The surface this binder covers is a largely hydrophobic patch on a helix-turn-helix protein from Bacillaceae. It spreads across neighbouring helices, with a polar loop along one edge and acidic side chains along another. All the structures here are computed, as are the judgments about binding drawn from them, so nothing has been measured.

The target's sequence is: MRQKEKSNQFAIFLYNARLERGWSLREAGMRTGLEPSYINRLERGKRINPSVSTIQSLAVAFQVEMIDLAELVLQTLEKEKNNH

The starting design, a 69-residue minibinder, is: MSELEEALEELREFLRRHAEEVSPSMTRIFEFILENPAEVPRTLELLRRVFGGDEEFERIAARIEEAMR

Predicted complex (target, then binder):
Amino acid sequence: MRQKEKSNQFAIFLYNARLERGWSLREAGMRTGLEPSYINRLERGKRINPSVSTIQSLAVAFQVEMIDLAELVLQTLEKEKNNH
Amino acid sequence: MSELEEALEELREFLRRHAEEVSPSMTRIFEFILENPAEVPRTLELLRRVFGGDEEFERIAARIEEAMR
Repeated sequence: MRQKEKSNQFAIFLYNARLERGWSLREAGMRTGLEPSYINRLERGKRINPSVSTIQSLAVAFQVEMIDLAELVLQTLEKEKNNH
Repeated sequence: MSELEEALEELREFLRRHAEEVSPSMTRIFEFILENPAEVPRTLELLRRVFGGDEEFERIAARIEEAMR
């Protein structure tokens, strides 16, 4: 099991949200203004450090709040038991 | 500057000093979100998951909460 897939709640959300909407990576790219390859890397957990502008674009396109996306990114960072 | 603005600036400074614990990108995201005072209570809740029990964080959070009273 790859070390980041299970703990990356942000990546999991993006993948599921895109599939639930029936969007290809190309369509998600058009709606977010992000490159499809970058969206793919986010969904695969290869980029865990999204910028403010990336979070804004995702929030608009998926019709969710920025703070909800921030929570998912933060959960990815909370990998350590007891916050050590 | 109002008491709330002063307390929020303390929070921003705290986050910048602790950027490695949150990440520099997340620090900027929280700073952006905190421009809207309505988001402050939820943001403090999330930050407590990282900084709960930190004496400086809790003092700043209390200052913010008092200023919002």

The binder's second helix lies over the patch, which includes target V52, I55, M66, I67, A70 and V73, and reaches the loop at N49 and P50. Its third helix covers target I67 and L74 and faces the acidic D68, E71 and E78. Each candidate is made from the best design so far, called the parent, and is compared with it.

Is the I29T candidate worse at binding than its parent? No, it is predicted to be better. In the binder's second helix, I29 lies against target S51, V52 and I55. Threonine keeps V52 and I55 and lets go of S51. It is branched like isoleucine but smaller and more polar, which may suit a spot where the hydrophobic patch meets the loop, though the contacts alone don't explain the gain. T29 is carried forward.

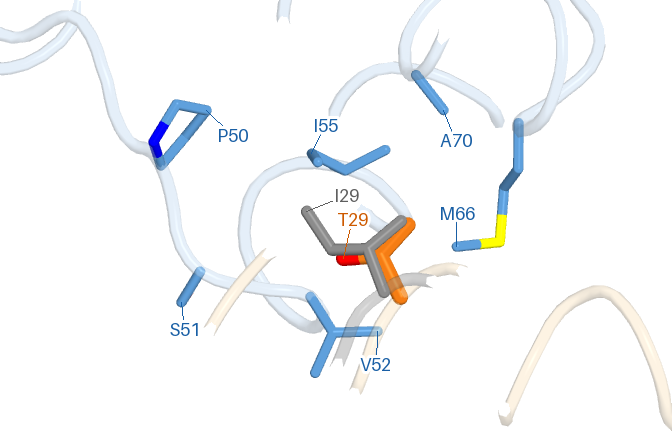
I29T near target S51, V52 and I55, with the old side chain in gray, the new one in orange and the target's residues in blue. These views use one predicted model apiece and draw its polar contacts as dashes; the text counts only contacts that most of the models share.

Does M26V weaken the interaction with the target? Yes, the predicted interaction is far weaker. Binder M26, also in the second helix, extends to target A70 and V73. Valine reaches only V73, and binder T29 loses touch with V52 as well. A short side chain that branches next to the backbone probably cannot fill the space methionine occupies.

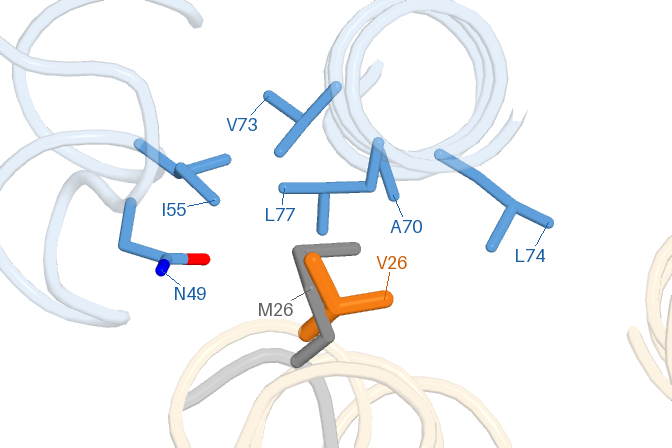
M26V with target A70, V73, L74 and L77.

Do M26E, R28F and T29A together improve the fit to the target? No, predicted binding is far worse. In the parent's second helix, M26 meets target A70 and V73, R28 meets V52, and T29 meets V52 and I55. The candidate cannot be placed reliably on the target, so there are no new contacts to read. Putting a negative charge into a hydrophobic site is a plausible cause, but the substitutions cannot be separated.

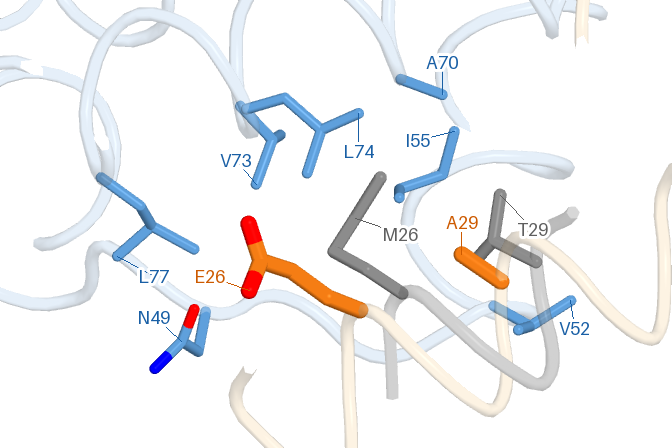
M26E and T29A with target V52, I55, A70 and V73.

Can M26F be regarded as beneficial for engaging the target? No, it is predicted to be highly detrimental. Phenylalanine trades methionine's contacts with target A70 and V73 for L74 and L77, and binder L46 also picks up L74. The ring is hydrophobic enough, but it seems too bulky or rigid to settle where methionine does, and the new contacts apparently fail to compensate.

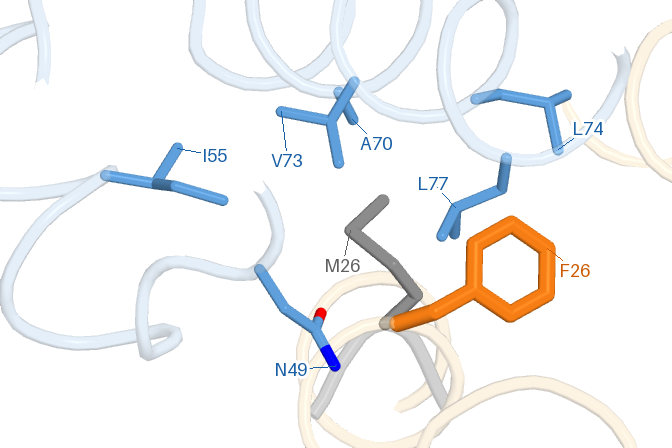
M26F with target A70, V73, L74 and L77.

Does the M26L candidate bind less well than the parent? No, it is predicted to bind better. Leucine keeps target A70 and V73 and adds L74 and L77. Elsewhere, a hydrogen bond appears between the backbone of binder E21 and target K81, and binder S25 bonds to the backbone of N49. Leucine branches farther out than valine and is smaller than phenylalanine, which probably lets it span the site without being displaced. L26 joins T29 in the parent.

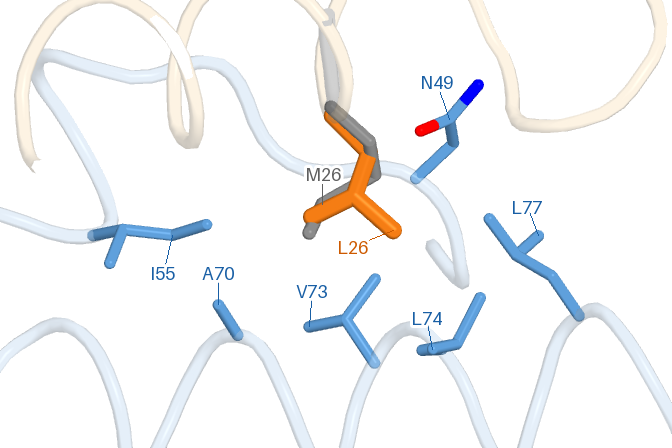
M26L with target A70, V73, L74 and L77.

Does F32V loosen the binder's hold on the target? No, the modelled interaction is essentially unaffected. Binder F32, farther along the second helix, rests against target V52, Q56 and M66. Valine keeps the hydrophobic V52 and M66 but falls short of Q56, while binder R28 gains contact with V52. The ring's extra reach looks dispensable here, but with no gain the parent keeps F32.

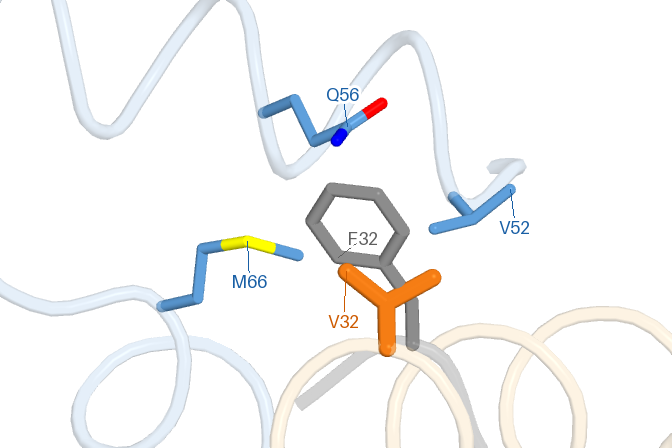
F32V with target V52, Q56 and M66.

Do L26M, T29V and F32I make the interface more complementary? No, computed binding worsens greatly. Methionine at binder position 26 retains target A70 and V73 but gives up L74 and L77. V29 touches V52 and I55 as threonine does, while I32 only grazes V52 and loses Q56 and M66. Binder F30 gains L74, but S25 loses its bond to the N49 backbone. Undoing the favorable leucine probably contributes, though the whole drop cannot be assigned to any one substitution.

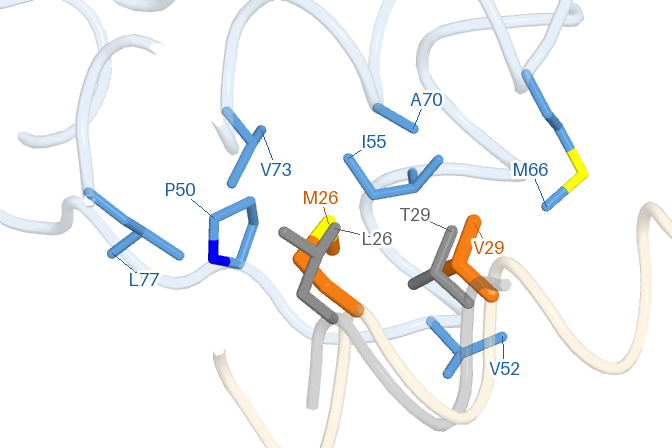
L26M and T29V with target V52, I55, A70, V73 and L77.

Is R42A beneficial for target engagement? No, the prediction is that it is detrimental. From the binder's third helix, R42 lays its long side chain against target I67 and forms salt bridges with D68 and E71. Alanine has no charge and hardly reaches I67. Arginine seems well matched to this spot, where a hydrophobic residue sits right beside acidic ones.

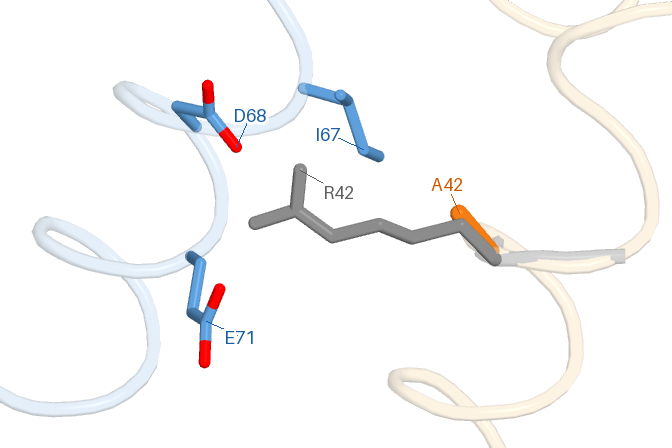
R42A with target I67, D68 and E71.

Is the R49Q candidate a poorer binder than the parent? No, the two are predicted to be comparable. Binder R49, later in the third helix, forms a salt bridge with target E78, which the neutral glutamine only brushes. A charge pair at the rim of an interface competes with water, and that may be why this one appears to matter less than those of R42. The parent keeps R49.

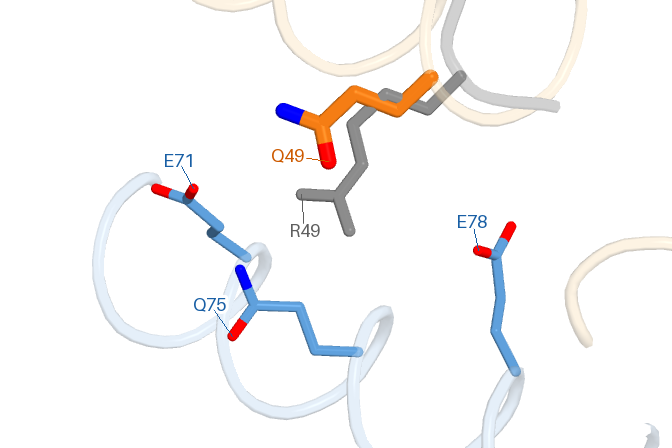
R49Q with target E71, Q75 and E78.

Does S25I weaken the interaction? Yes, it is predicted to weaken it greatly. Near the start of the second helix, binder S25 hydrogen-bonds to the backbone of target N49 and P50. Isoleucine sits against N49 and S51, but its side chain cannot form hydrogen bonds. It likely covers polar groups on the loop while leaving them without a partner.

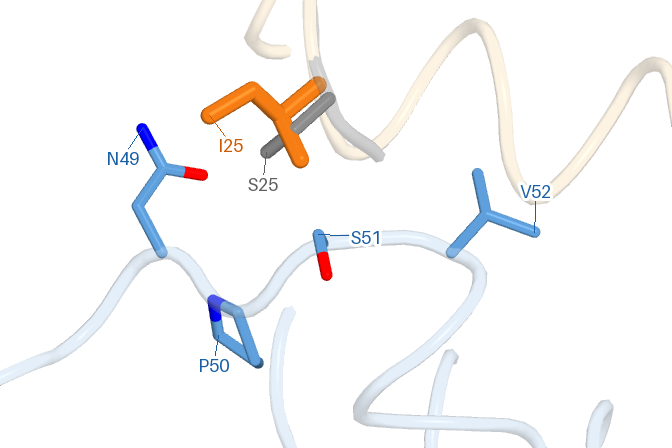
S25I with target N49, P50, S51 and V52.

Does E20T improve complementarity with the target? No, predicted binding is unchanged. Binder position 20 lies in the first helix, and neither glutamate nor threonine makes lasting contact with the target. Removing a charge here has little to act on, and the substitution is not kept.

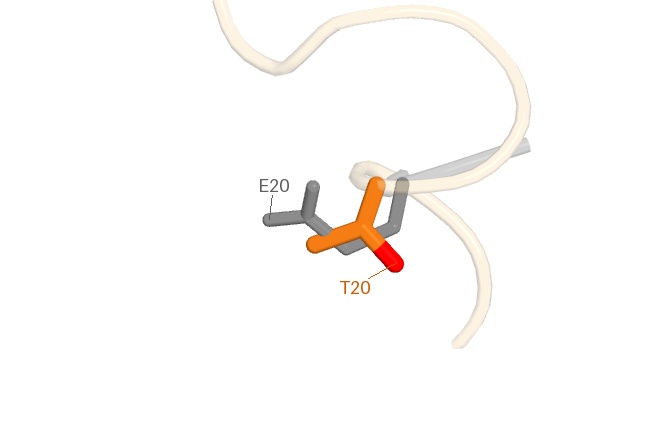
E20T, with no target residue close enough to be drawn.

Can I33M be counted as a benefit to binding? No, it is modelled as detrimental. In the binder's second helix, both isoleucine and methionine touch target M66 and I67. The differences lie elsewhere: binder S25 loses its bond to the N49 backbone, and F30 loses contact with A70. The longer, more flexible methionine may shift how the helix sits, even though its own partners stay the same.

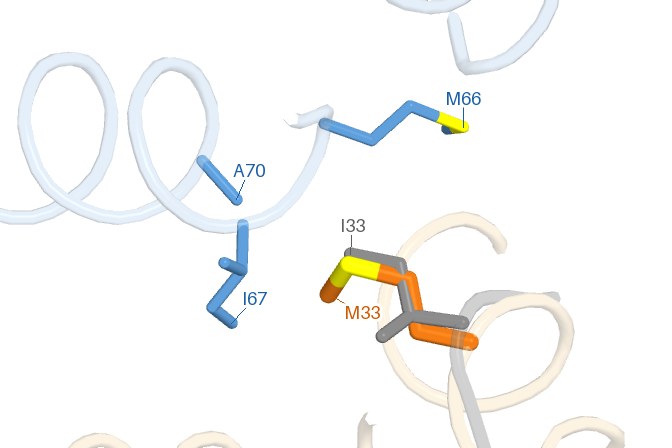
I33M with target M66, I67 and A70.

Is the E39T candidate worse at binding than the parent? No, they come out comparable in the prediction. Binder E39, in the third helix, sits near target E65, which is also negatively charged. Threonine removes that pairing and lightly touches I67. Relieving a repulsion might be expected to help, but this one is perhaps too weak or too exposed to water to matter. E39 stays.

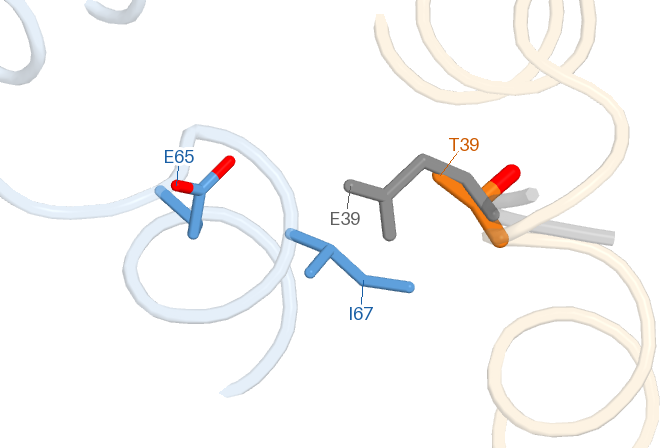
E39T with target E65 and I67.

Does R16E weaken the interaction between binder and target? No, the computed interaction is much the same. The substitution reverses a charge in the binder's first helix, but neither side chain has a steady partner on the target, which probably explains the indifference. The parent is unchanged.

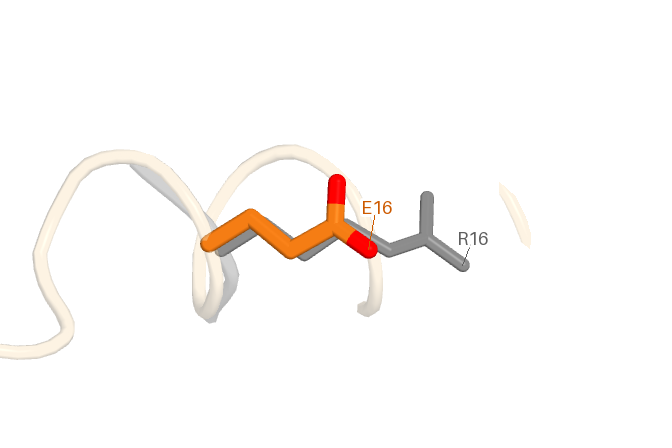
R16E, with no target residue near enough to appear.

Do S23W, F32T and R42M give a better match to the target? No, binding is predicted to be far worse. In the parent, S23, in the loop before the second helix, hydrogen-bonds to target N49. Binder F32 covers V52, Q56 and M66, and R42 lies on I67 while pairing with D68 and E71. The candidate has no dependable bound arrangement. Losing the positive charge at 42 fits the R42A result, but the bulky tryptophan and the polar threonine could also be responsible.

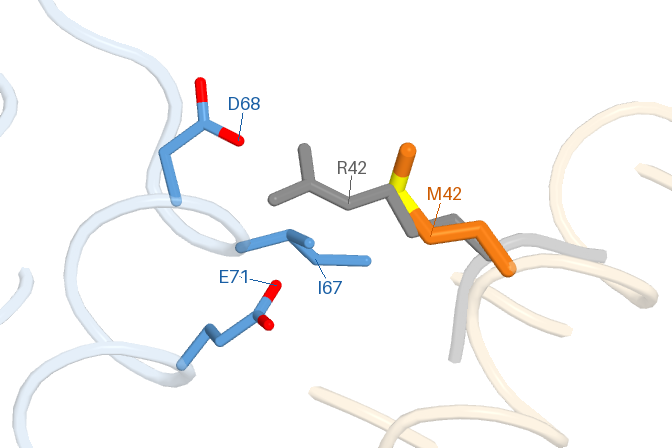
R42M with target I67, D68 and E71.

Can V22L, S25N and R28E together be regarded as beneficial? Yes, they are predicted to help. In the binder's first helix, L22 only skims target L74 and L77, as valine does. N25 keeps serine's hydrogen bond to the N49 backbone, gives up the one to P50, and nestles against P50 and S51. E28 makes fuller contact with V52 than arginine does in the parent. Asparagine's mix of hydrogen bonding and close packing may suit the loop, but no substitution is tested alone, so the credit is shared. All three are carried forward.

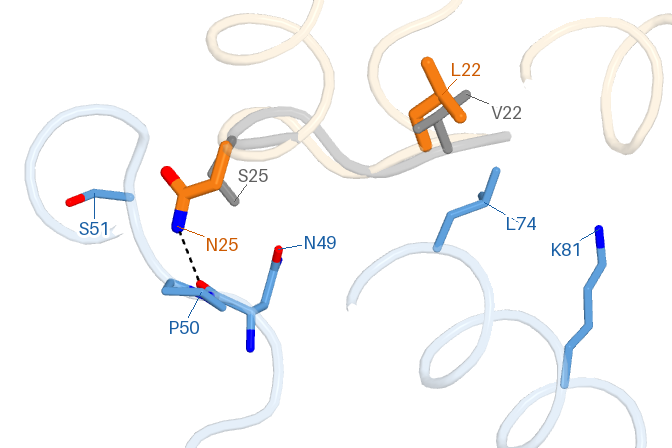
S25N and V22L with target N49, P50, S51, L74 and K81.

Is the candidate with N25H, E39I and V50I worse at binding than the new parent? Yes, it is predicted to be far worse. H25 preserves asparagine's bond to the target N49 backbone and its contacts with P50 and S51, and also presses against N49. I39 keeps I67 and removes the negative charge near E65. In the binder's third helix, I50 meets L74 and E78, where valine only grazes L74. Binder F30, meanwhile, loses I67. Larger side chains may crowd the interface, but these mostly favorable-looking contacts don't explain so large a drop or identify its source.

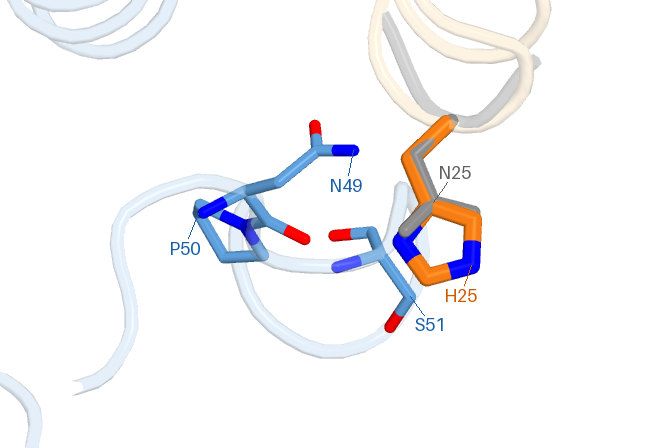
N25H with target N49, P50 and S51.

Does E39H weaken the interaction? No, it is predicted to leave it about the same. Histidine keeps glutamate's contact with target I67 and ends the like-charge pairing with E65, while binder F30 loses I67. As with threonine, removing the negative charge brings no evident reward, and the parent retains E39.

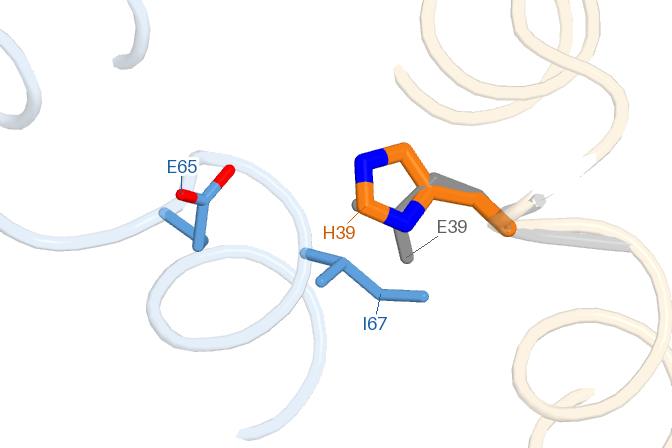
E39H with target E65 and I67.

Does E66R improve the fit at the interface? No, modelled binding is unchanged. Binder position 66 is in the fourth helix, where neither glutamate nor arginine holds any consistent contact with the target. This charge reversal seems too remote to count and is not kept.

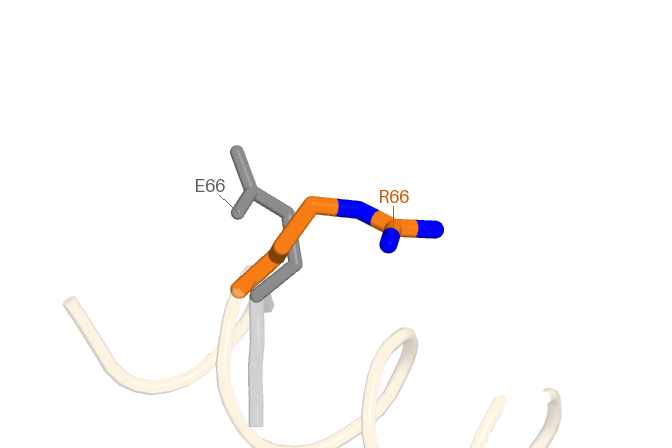
E66R, with no target residue within drawing range.

The best design overall is the candidate that added V22L, S25N and R28E to the earlier I29T and M26L. It is predicted to bind far better than the starting design, and its interface is modelled with confidence.

Its sequence is: MSELEEALEELREFLRRHAEELSPNLTETFEFILENPAEVPRTLELLRRVFGGDEEFERIAARIEEAMR

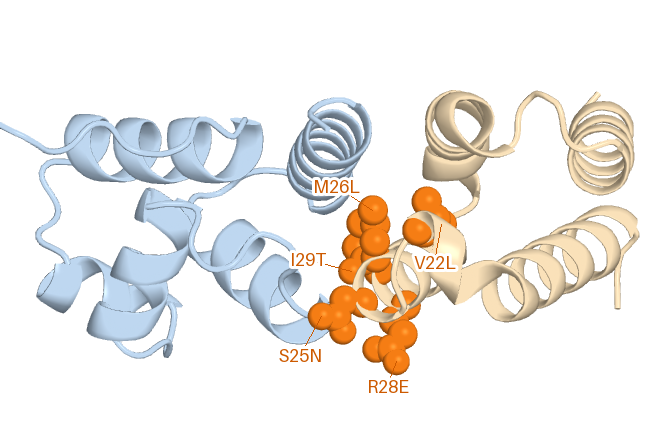
The whole final complex, with the target in pale blue, the binder in pale orange and the side chains that differ from the start as orange spheres.

For this target, the predictions favor a helix fitted closely to the hydrophobic patch, with shape mattering as much as hydrophobicity. Binder position 26 does best with leucine, which in the final model covers target A70, V73 and L74. Methionine is less good, and valine and phenylalanine are to be avoided. Threonine is preferred to isoleucine at 29, beside target V52, and isoleucine to methionine at 33, against M66 and I67. Binder F30 adds contact with I67 and A70, while position 32 accepts either phenylalanine or valine over V52 and M66.

At the target's N49 to S51 loop, the models favor a compact hydrogen-bonding side chain at binder position 25, serine or asparagine, with S23 bonding to N49 alongside. Asparagine's support comes only in company with L22 and E28. Isoleucine at 25 is strongly disfavored, and histidine appears only in a combination that fares badly.

On the acidic side, the predictions favor keeping arginine at 42, where it can both cover target I67 and pair with D68 and E71. The charges at binder positions 39 and 49 seem to matter little, and the substitutions away from the interface, at 16, 20 and 66, bring no predicted gain.